User: The target is a bacterial DUF1573 domain-containing protein, or possibly one domain of it: MMHFKSTPFTGGIKLVVLIAITLVSNSSFAQNEASNENIGSFTFEEEIIDYGTIQQNDNGLRTFKFTNSGYAPIVISKIKTTCGCTVPYYAKKPILPGESSMINIKYATSRVGRFSKAITVISNADISQKRLQIKGNVISNKTVSLNQ

The starting binder is a nanobody: QVQLVETGGGLVQPGGSLRLSCTASGFTVRKYFMNWVRQAPGKGLEWLSGITPDDGDTYYADSVKGRFTISRDNAKNTLYLQMNSLQPDDTAVYFCAKIGVPDDDDDEELSGTIWGQGTQVTVSS

The two are predicted to dock like this:
Amino acid sequence: MMHFKSTPFTGGIKLVVLIAITLVSNSSFAQNEASNENIGSFTFEEEIIDYGTIQQNDNGLRTFKFTNSGYAPIVISKIKTTCGCTVPYYAKKPILPGESSMINIKYATSRVGRFSKAITVISNADISQKRLQIKGNVISNKTVSLNQ
Amino acid sequence: QVQLVETGGGLVQPGGSLRLSCTASGFTVRKYFMNWVRQAPGKGLEWLSGITPDDGDTYYADSVKGRFTISRDNAKNTLYLQMNSLQPDDTAVYFCAKIGVPDDDDDEELSGTIWGQGTQVTVSS
Repeated sequence: MMHFKSTPFTGGIKLVVLIAITLVSNSSFAQNEASNENIGSFTFEEEIIDYGTIQQNDNGLRTFKFTNSGYAPIVISKIKTTCGCTVPYYAKKPILPGESSMINIKYATSRVGRFSKAITVISNADISQKRLQIKGNVISNKTVSLNQ
Repeated sequence: QVQLVETGGGLVQPGGSLRLSCTASGFTVRKYFMNWVRQAPGKGLEWLSGITPDDGDTYYADSVKGRFTISRDNAKNTLYLQMNSLQPDDTAVYFCAKIGVPDDDDDEELSGTIWGQGTQVTVSS
């Protein structure tokens, strides 16, 4: 639960560093909010992709494009999906400030019916568990085969 | 105990070179995204360079590309920053940092960012 306790410092070393930094940082803290910008940030073109209504076995591949709009590299450690989705591609190398990249998601369109699936992008970015969504409705191809 | 200690800062003339070292205790530098960051007087933090776990791919901010080189020595558990062609606006406190990224296994162990205490670099005539 509290594994990422972004408590800036746990343990004695962090206490010592905190004290030293505060003594030196009287003027550094006066830098205000600018000093908080050493972190990556996702800016996605779309955070929800709606497949709309598609036929069974249509192409299930979709792409979430993003830019690192922050000031430090983003490293994606893992992408969590639910049943029916796979993640054929995401960058394993750091995405540098100002760079763009993509995440590919493939939905199993052999599954007929409506769907809504969450995708969680886990990284060192400011929002460390970024939520994306795919949704749509897969309709059956059965009309042709049933009438014959 | 987890610790990063930077050394090698000092006073250098414009055009000069310095090599910074950052020795880690309590974790293995090879397993994490390791970085150099600086803070110039009156400015915010500026990311400079990083080196990836294992394969050791290197990355640089445009402001230092071609002049600075990050490297590591896994046997000594030490990160380096070679700085060439230094100019007065490179004057700053330089920090090494382990960037924490949540992962599958040991999320709570070292998921956060760990900073060294910094070393002063002054470039002045």

Where does it sit?

Reply: On a site of loops and strands. The target's P73, V75, P94 and L96 offer a nonpolar patch, while K78, K80 and K93 supply positive charge. All structures and binding changes here are computed predictions, not observations. Numbering is sequential along each chain and follows no antibody scheme.

User: The first step is D104P+D106E in the binder's CDR3. D104 forms a salt bridge with target K78, while D106 has no steady partner. How should this variant rank against the start?

Reply: Above it in predicted binding, so it becomes the reference, the design that subsequent substitutions build on. P104 rests against target Q129, and E106 takes over the K78 bridge. Proline may steady the loop while glutamate preserves the charge pairing, though their contributions are not separated.

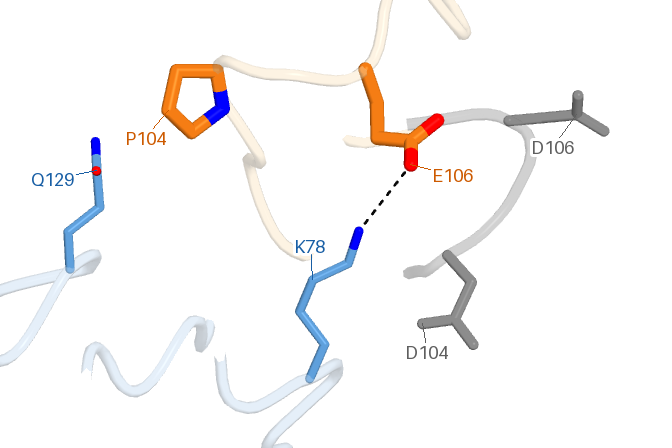
D104P+D106E with target K78 and Q129, showing old side chains in gray, new ones in orange and target residues in blue. The close-ups each come from a single predicted structure, whose polar contacts are dashed; the text follows the consensus of the predictions, so the two can differ.

User: In CDR2, D57 pairs with target K93. Does D57K leave affinity intact?

Reply: No, predicted affinity drops sharply, and no reliable pose emerges. Reversing the charge probably turns attraction to K93 into repulsion. D57 stays.

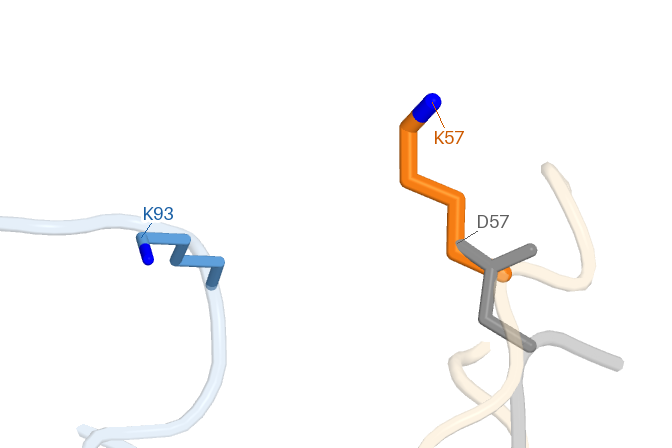
D57K with target K93.

User: Binder V101 contacts target V75, S77, I122, S123 and N124, while P102 grazes I122, S123, N124 and S128. Is V101Q+P102I a gain, a loss or neutral?

Reply: A predicted loss. The pose shifts, Q101 makes only glancing contact, and I102 finds no lasting partner. Added polarity at 101, lost rigidity at 102, or both could be responsible.

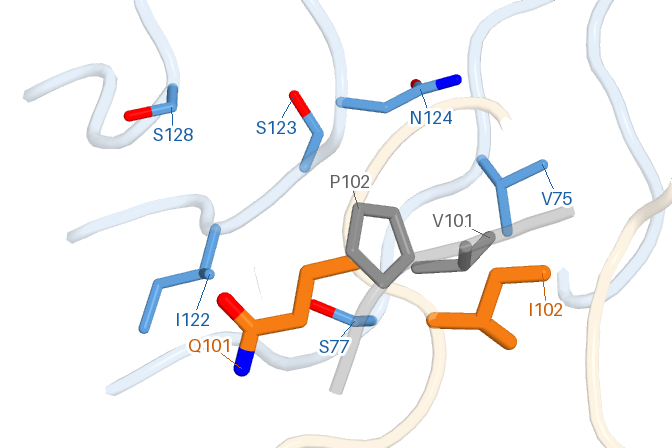
V101Q+P102I with target V75, S77, I122, S123, N124 and S128.

User: Binder P104 lies against target Q129. Would binding suffer with P104E?

Reply: Yes, binding is expected to suffer, although E104 forms a salt bridge with target K80. Proline's shape may be worth more here than another charge pair.

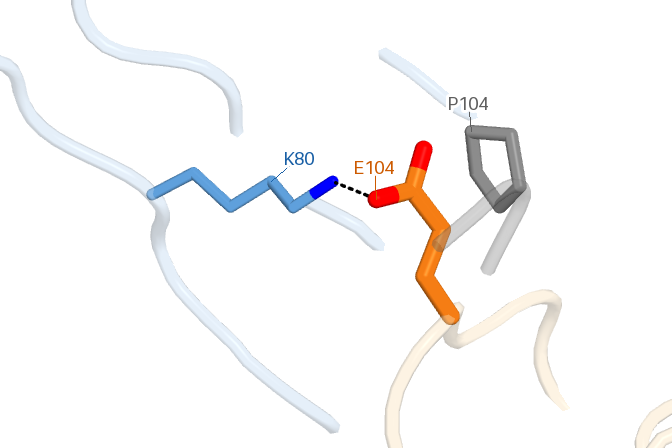
P104E with target K80.

User: Y59 in CDR2 covers target P94 and L96. If the reference acquires Y59V, which way does binding move?

Reply: Steeply downward, by prediction, with no dependable placement of the binder. Valine is probably too short to replace the aromatic ring across that nonpolar surface.

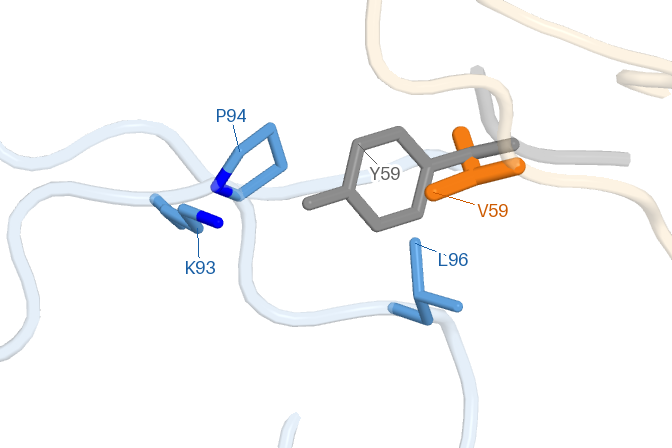
Y59V with target K93, P94 and L96.

User: F33 in CDR1 nestles against target P73, V75 and P94. Where does F33M rank?

Reply: Far below the reference in modelled binding, and its pose is uncertain. Methionine is also nonpolar, which suggests that this patch needs the ring's flat, rigid shape.

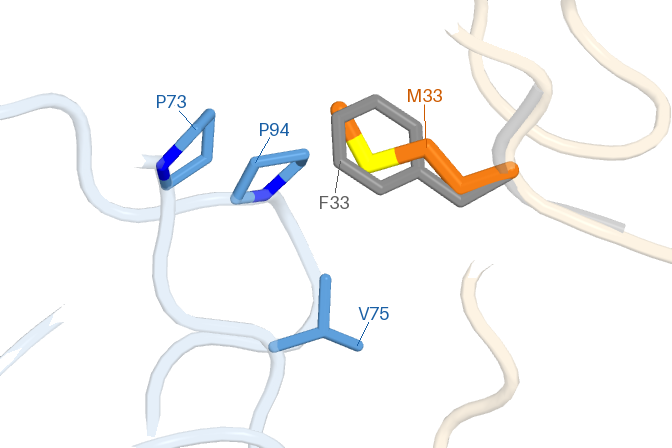
F33M with target P73, V75 and P94.

User: E109 in CDR3 makes no stable target contact. Is affinity unchanged by E109L?

Reply: No, computed affinity actually increases, and E109L joins the reference. L109 also lacks a steady partner, but binder P102 now settles against target S128. The benefit may be indirect, through the conformation of this acidic loop.

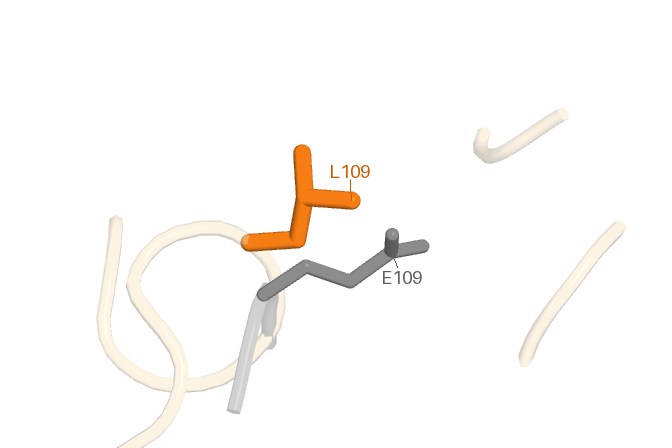
E109L, with no target residue close enough to draw.

User: Binder D105 has a salt bridge to target K80. How would you label D105E: gain, loss or neutral?

Reply: Neutral in the predictions, so D105 stays. E105 reaches both K78 and K80, while binder P104 loses target Q129. These changes may offset each other.

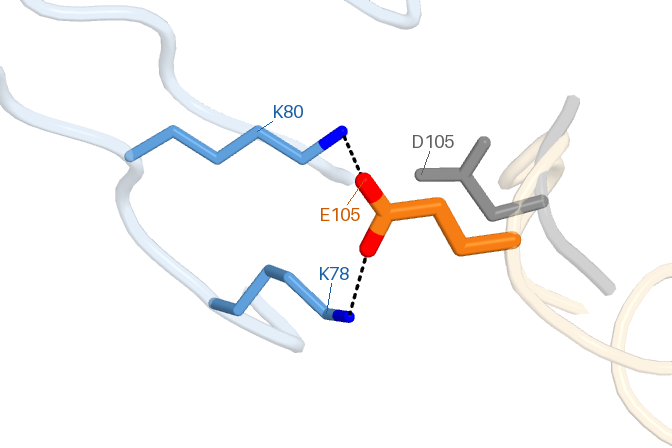
D105E with target K78 and K80.

User: Binder V101 now touches target S77, I122, S123 and N124. Would V101N hurt binding?

Reply: Yes, predicted binding weakens. N101 contacts S77 and hydrogen-bonds to it, but gives up the other partners. That bond apparently cannot replace valine's broader packing.

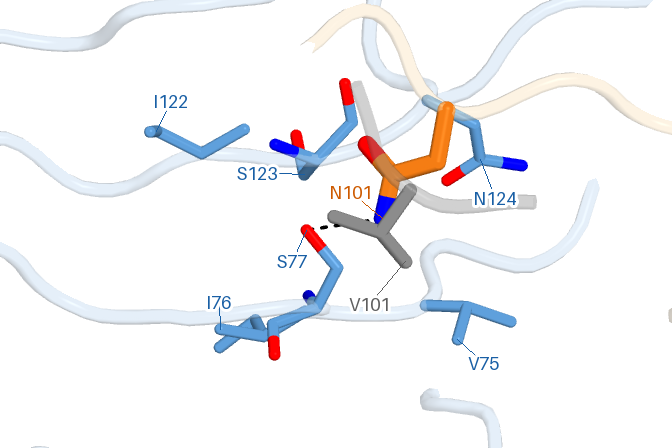
V101N with target V75, I76, S77, I122, S123 and N124.

User: T113 in CDR3 has no consistent contact with the target. In which direction would T113N move binding?

Reply: Downward, the model suggests. N113 has no steady partner either. Binder Y59 gains contact with target K93, but binder D103 and P104 lose their packing against I122 and Q129, respectively. Threonine may help hold CDR3 in shape.

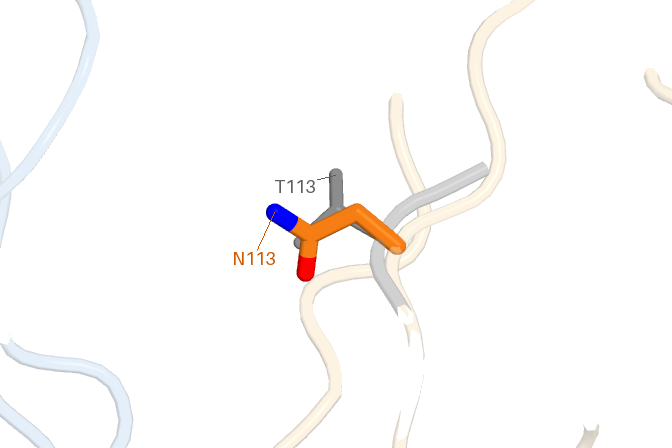
T113N, with no target residue near enough to show.

User: How does D105E+T113N rank, replacing both the aspartate paired with target K80 and that unengaged threonine?

Reply: Below the reference, as computed. E105 again bridges to target K78 and K80, and binder P104 loses Q129. Given the single substitutions, T113N is the likelier cause.

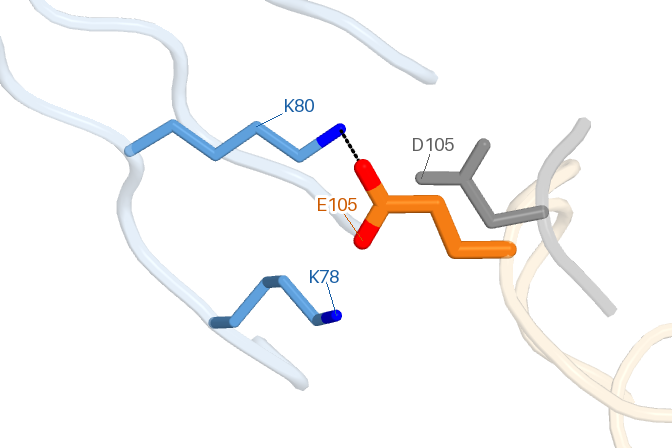
D105E from this pair, with target K78 and K80.

User: Binder P102 rests on target S128. Does affinity hold up with P102E?

Reply: No, predicted affinity falls a long way. E102 only brushes target I122. Losing proline probably costs both a snug contact and a backbone constraint, and the loop gains yet more negative charge.

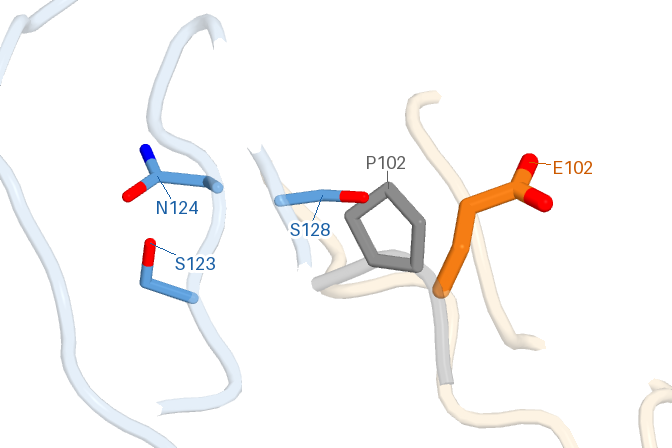
P102E with target S123, N124 and S128.

User: With L109 in the reference, binder P104 still meets target Q129. Is P104E a gain, a loss or neutral in this setting?

Reply: A large predicted loss. E104 pairs with target K80, but binder D105 loses its own bridge there. Binder W47 and D103 also stop packing against target A72 and I122, respectively. The new acid seems to compete for an occupied lysine and disturb the wider fit.

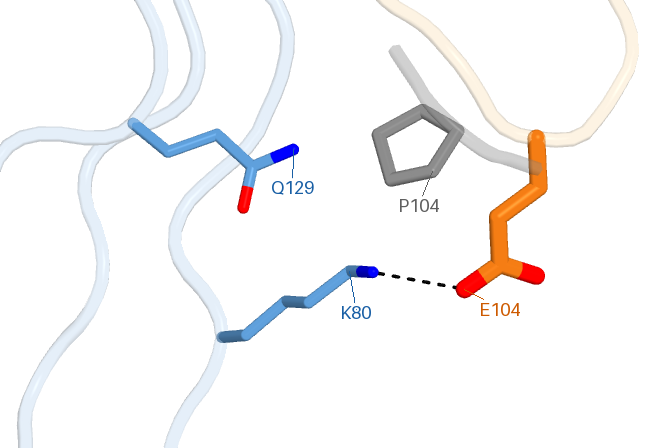
P104E with target K80 and Q129.

User: Would binding suffer if D57I replaced the binder aspartate that pairs with target K93?

Reply: Yes, modelled binding suffers. I57 holds no steady contact, and the pose shifts. Removing the charge costs less than reversing it, consistent with a useful attraction to K93.

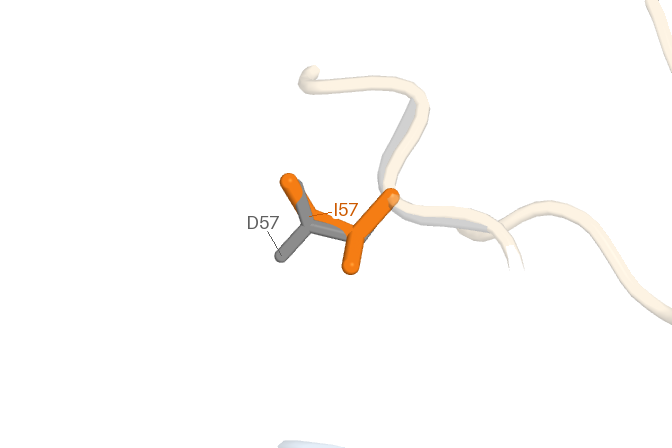
D57I, with no target residue within drawing range.

User: G112 in CDR3 has no regular target partner. Where does binding go with G112R?

Reply: Upward in the predictions, and G112R is carried forward. R112 makes no stable target contact, and binder P104 loses target Q129, so the contacts do not explain the gain.

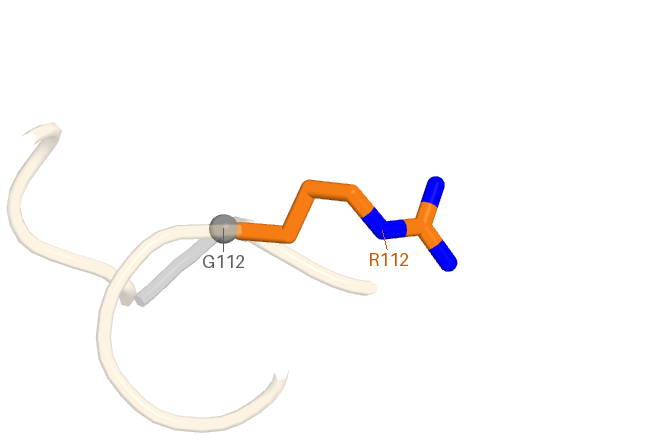
G112R, with no target residue close enough to include.

User: Binder F33 sits on target P73, V75 and P94, and binder D105 pairs with K80. How should F33I+D105A rank?

Reply: Far below the reference in expected binding, with no trustworthy pose. The F33M result makes the missing ring a plausible cause, but removing the salt bridge may contribute too.

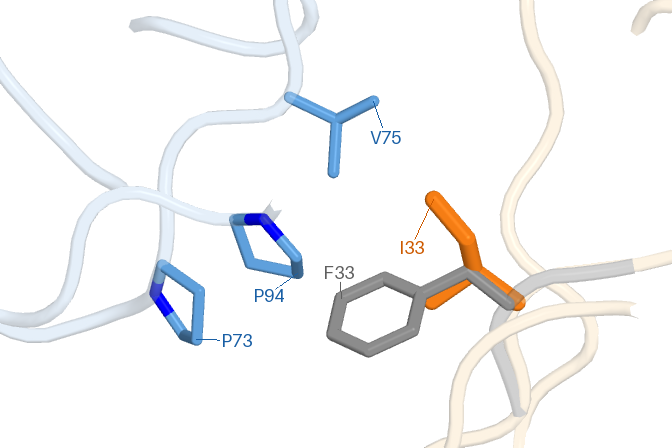
F33I from this pair, with target P73, V75 and P94.

User: D57E lengthens the binder side chain that bridges to target K93. Does it leave affinity intact?

Reply: Yes, predicted affinity is about the same, and the reference keeps D57. E57 retains the bridge and also lies against K93. Negative charge seems to matter more here than length.

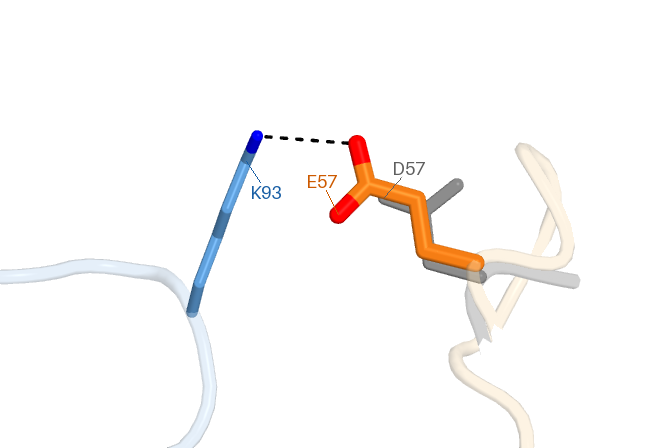
D57E with target K93.

User: Which design comes out best overall?

Reply: The one carrying D104P+D106E+E109L+G112R. It is predicted to bind far better than the start, and its interface is modelled with confidence. Its sequence is: QVQLVETGGGLVQPGGSLRLSCTASGFTVRKYFMNWVRQAPGKGLEWLSGITPDDGDTYYADSVKGRFTISRDNAKNTLYLQMNSLQPDDTAVYFCAKIGVPDPDEDELLSRTIWGQGTQVTVSS

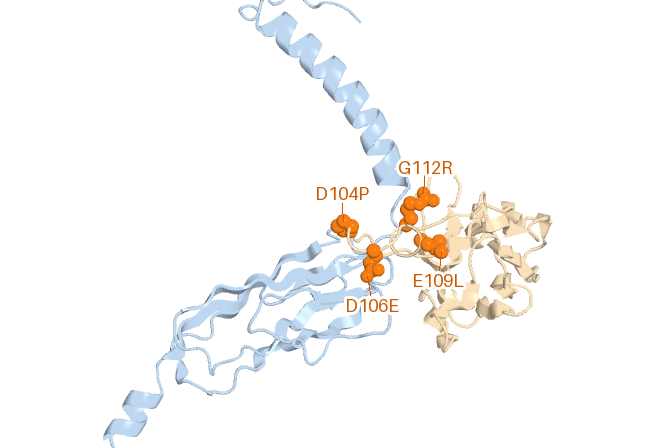
The final complex, with the target in pale blue, the binder in pale orange and side chains that differ from the start as orange spheres.

User: What does this target want from a binder?

Reply: The predictions favor aromatic rings on its nonpolar patch: binder F33 against P73, V75 and P94, and Y59 against P94 and L96. Binder V37, L45, W47, T52 and I99 also line the interface, though no step tests them.

They also favor acids facing the target's lysines. Either aspartate or glutamate at binder position 57 serves K93, while D103, D105 and E106 engage the K78 and K80 pair. Elsewhere in CDR3, they prefer compact, nonpolar V101 near target S77 and I122, and proline over glutamate at 102 and 104. Binder L109, R112 and T113 are favored without steady target contacts.

They argue against removing those rings or the negative charge at 57, putting a polar amide at 101, or trading existing packing for a new hydrogen bond or salt bridge.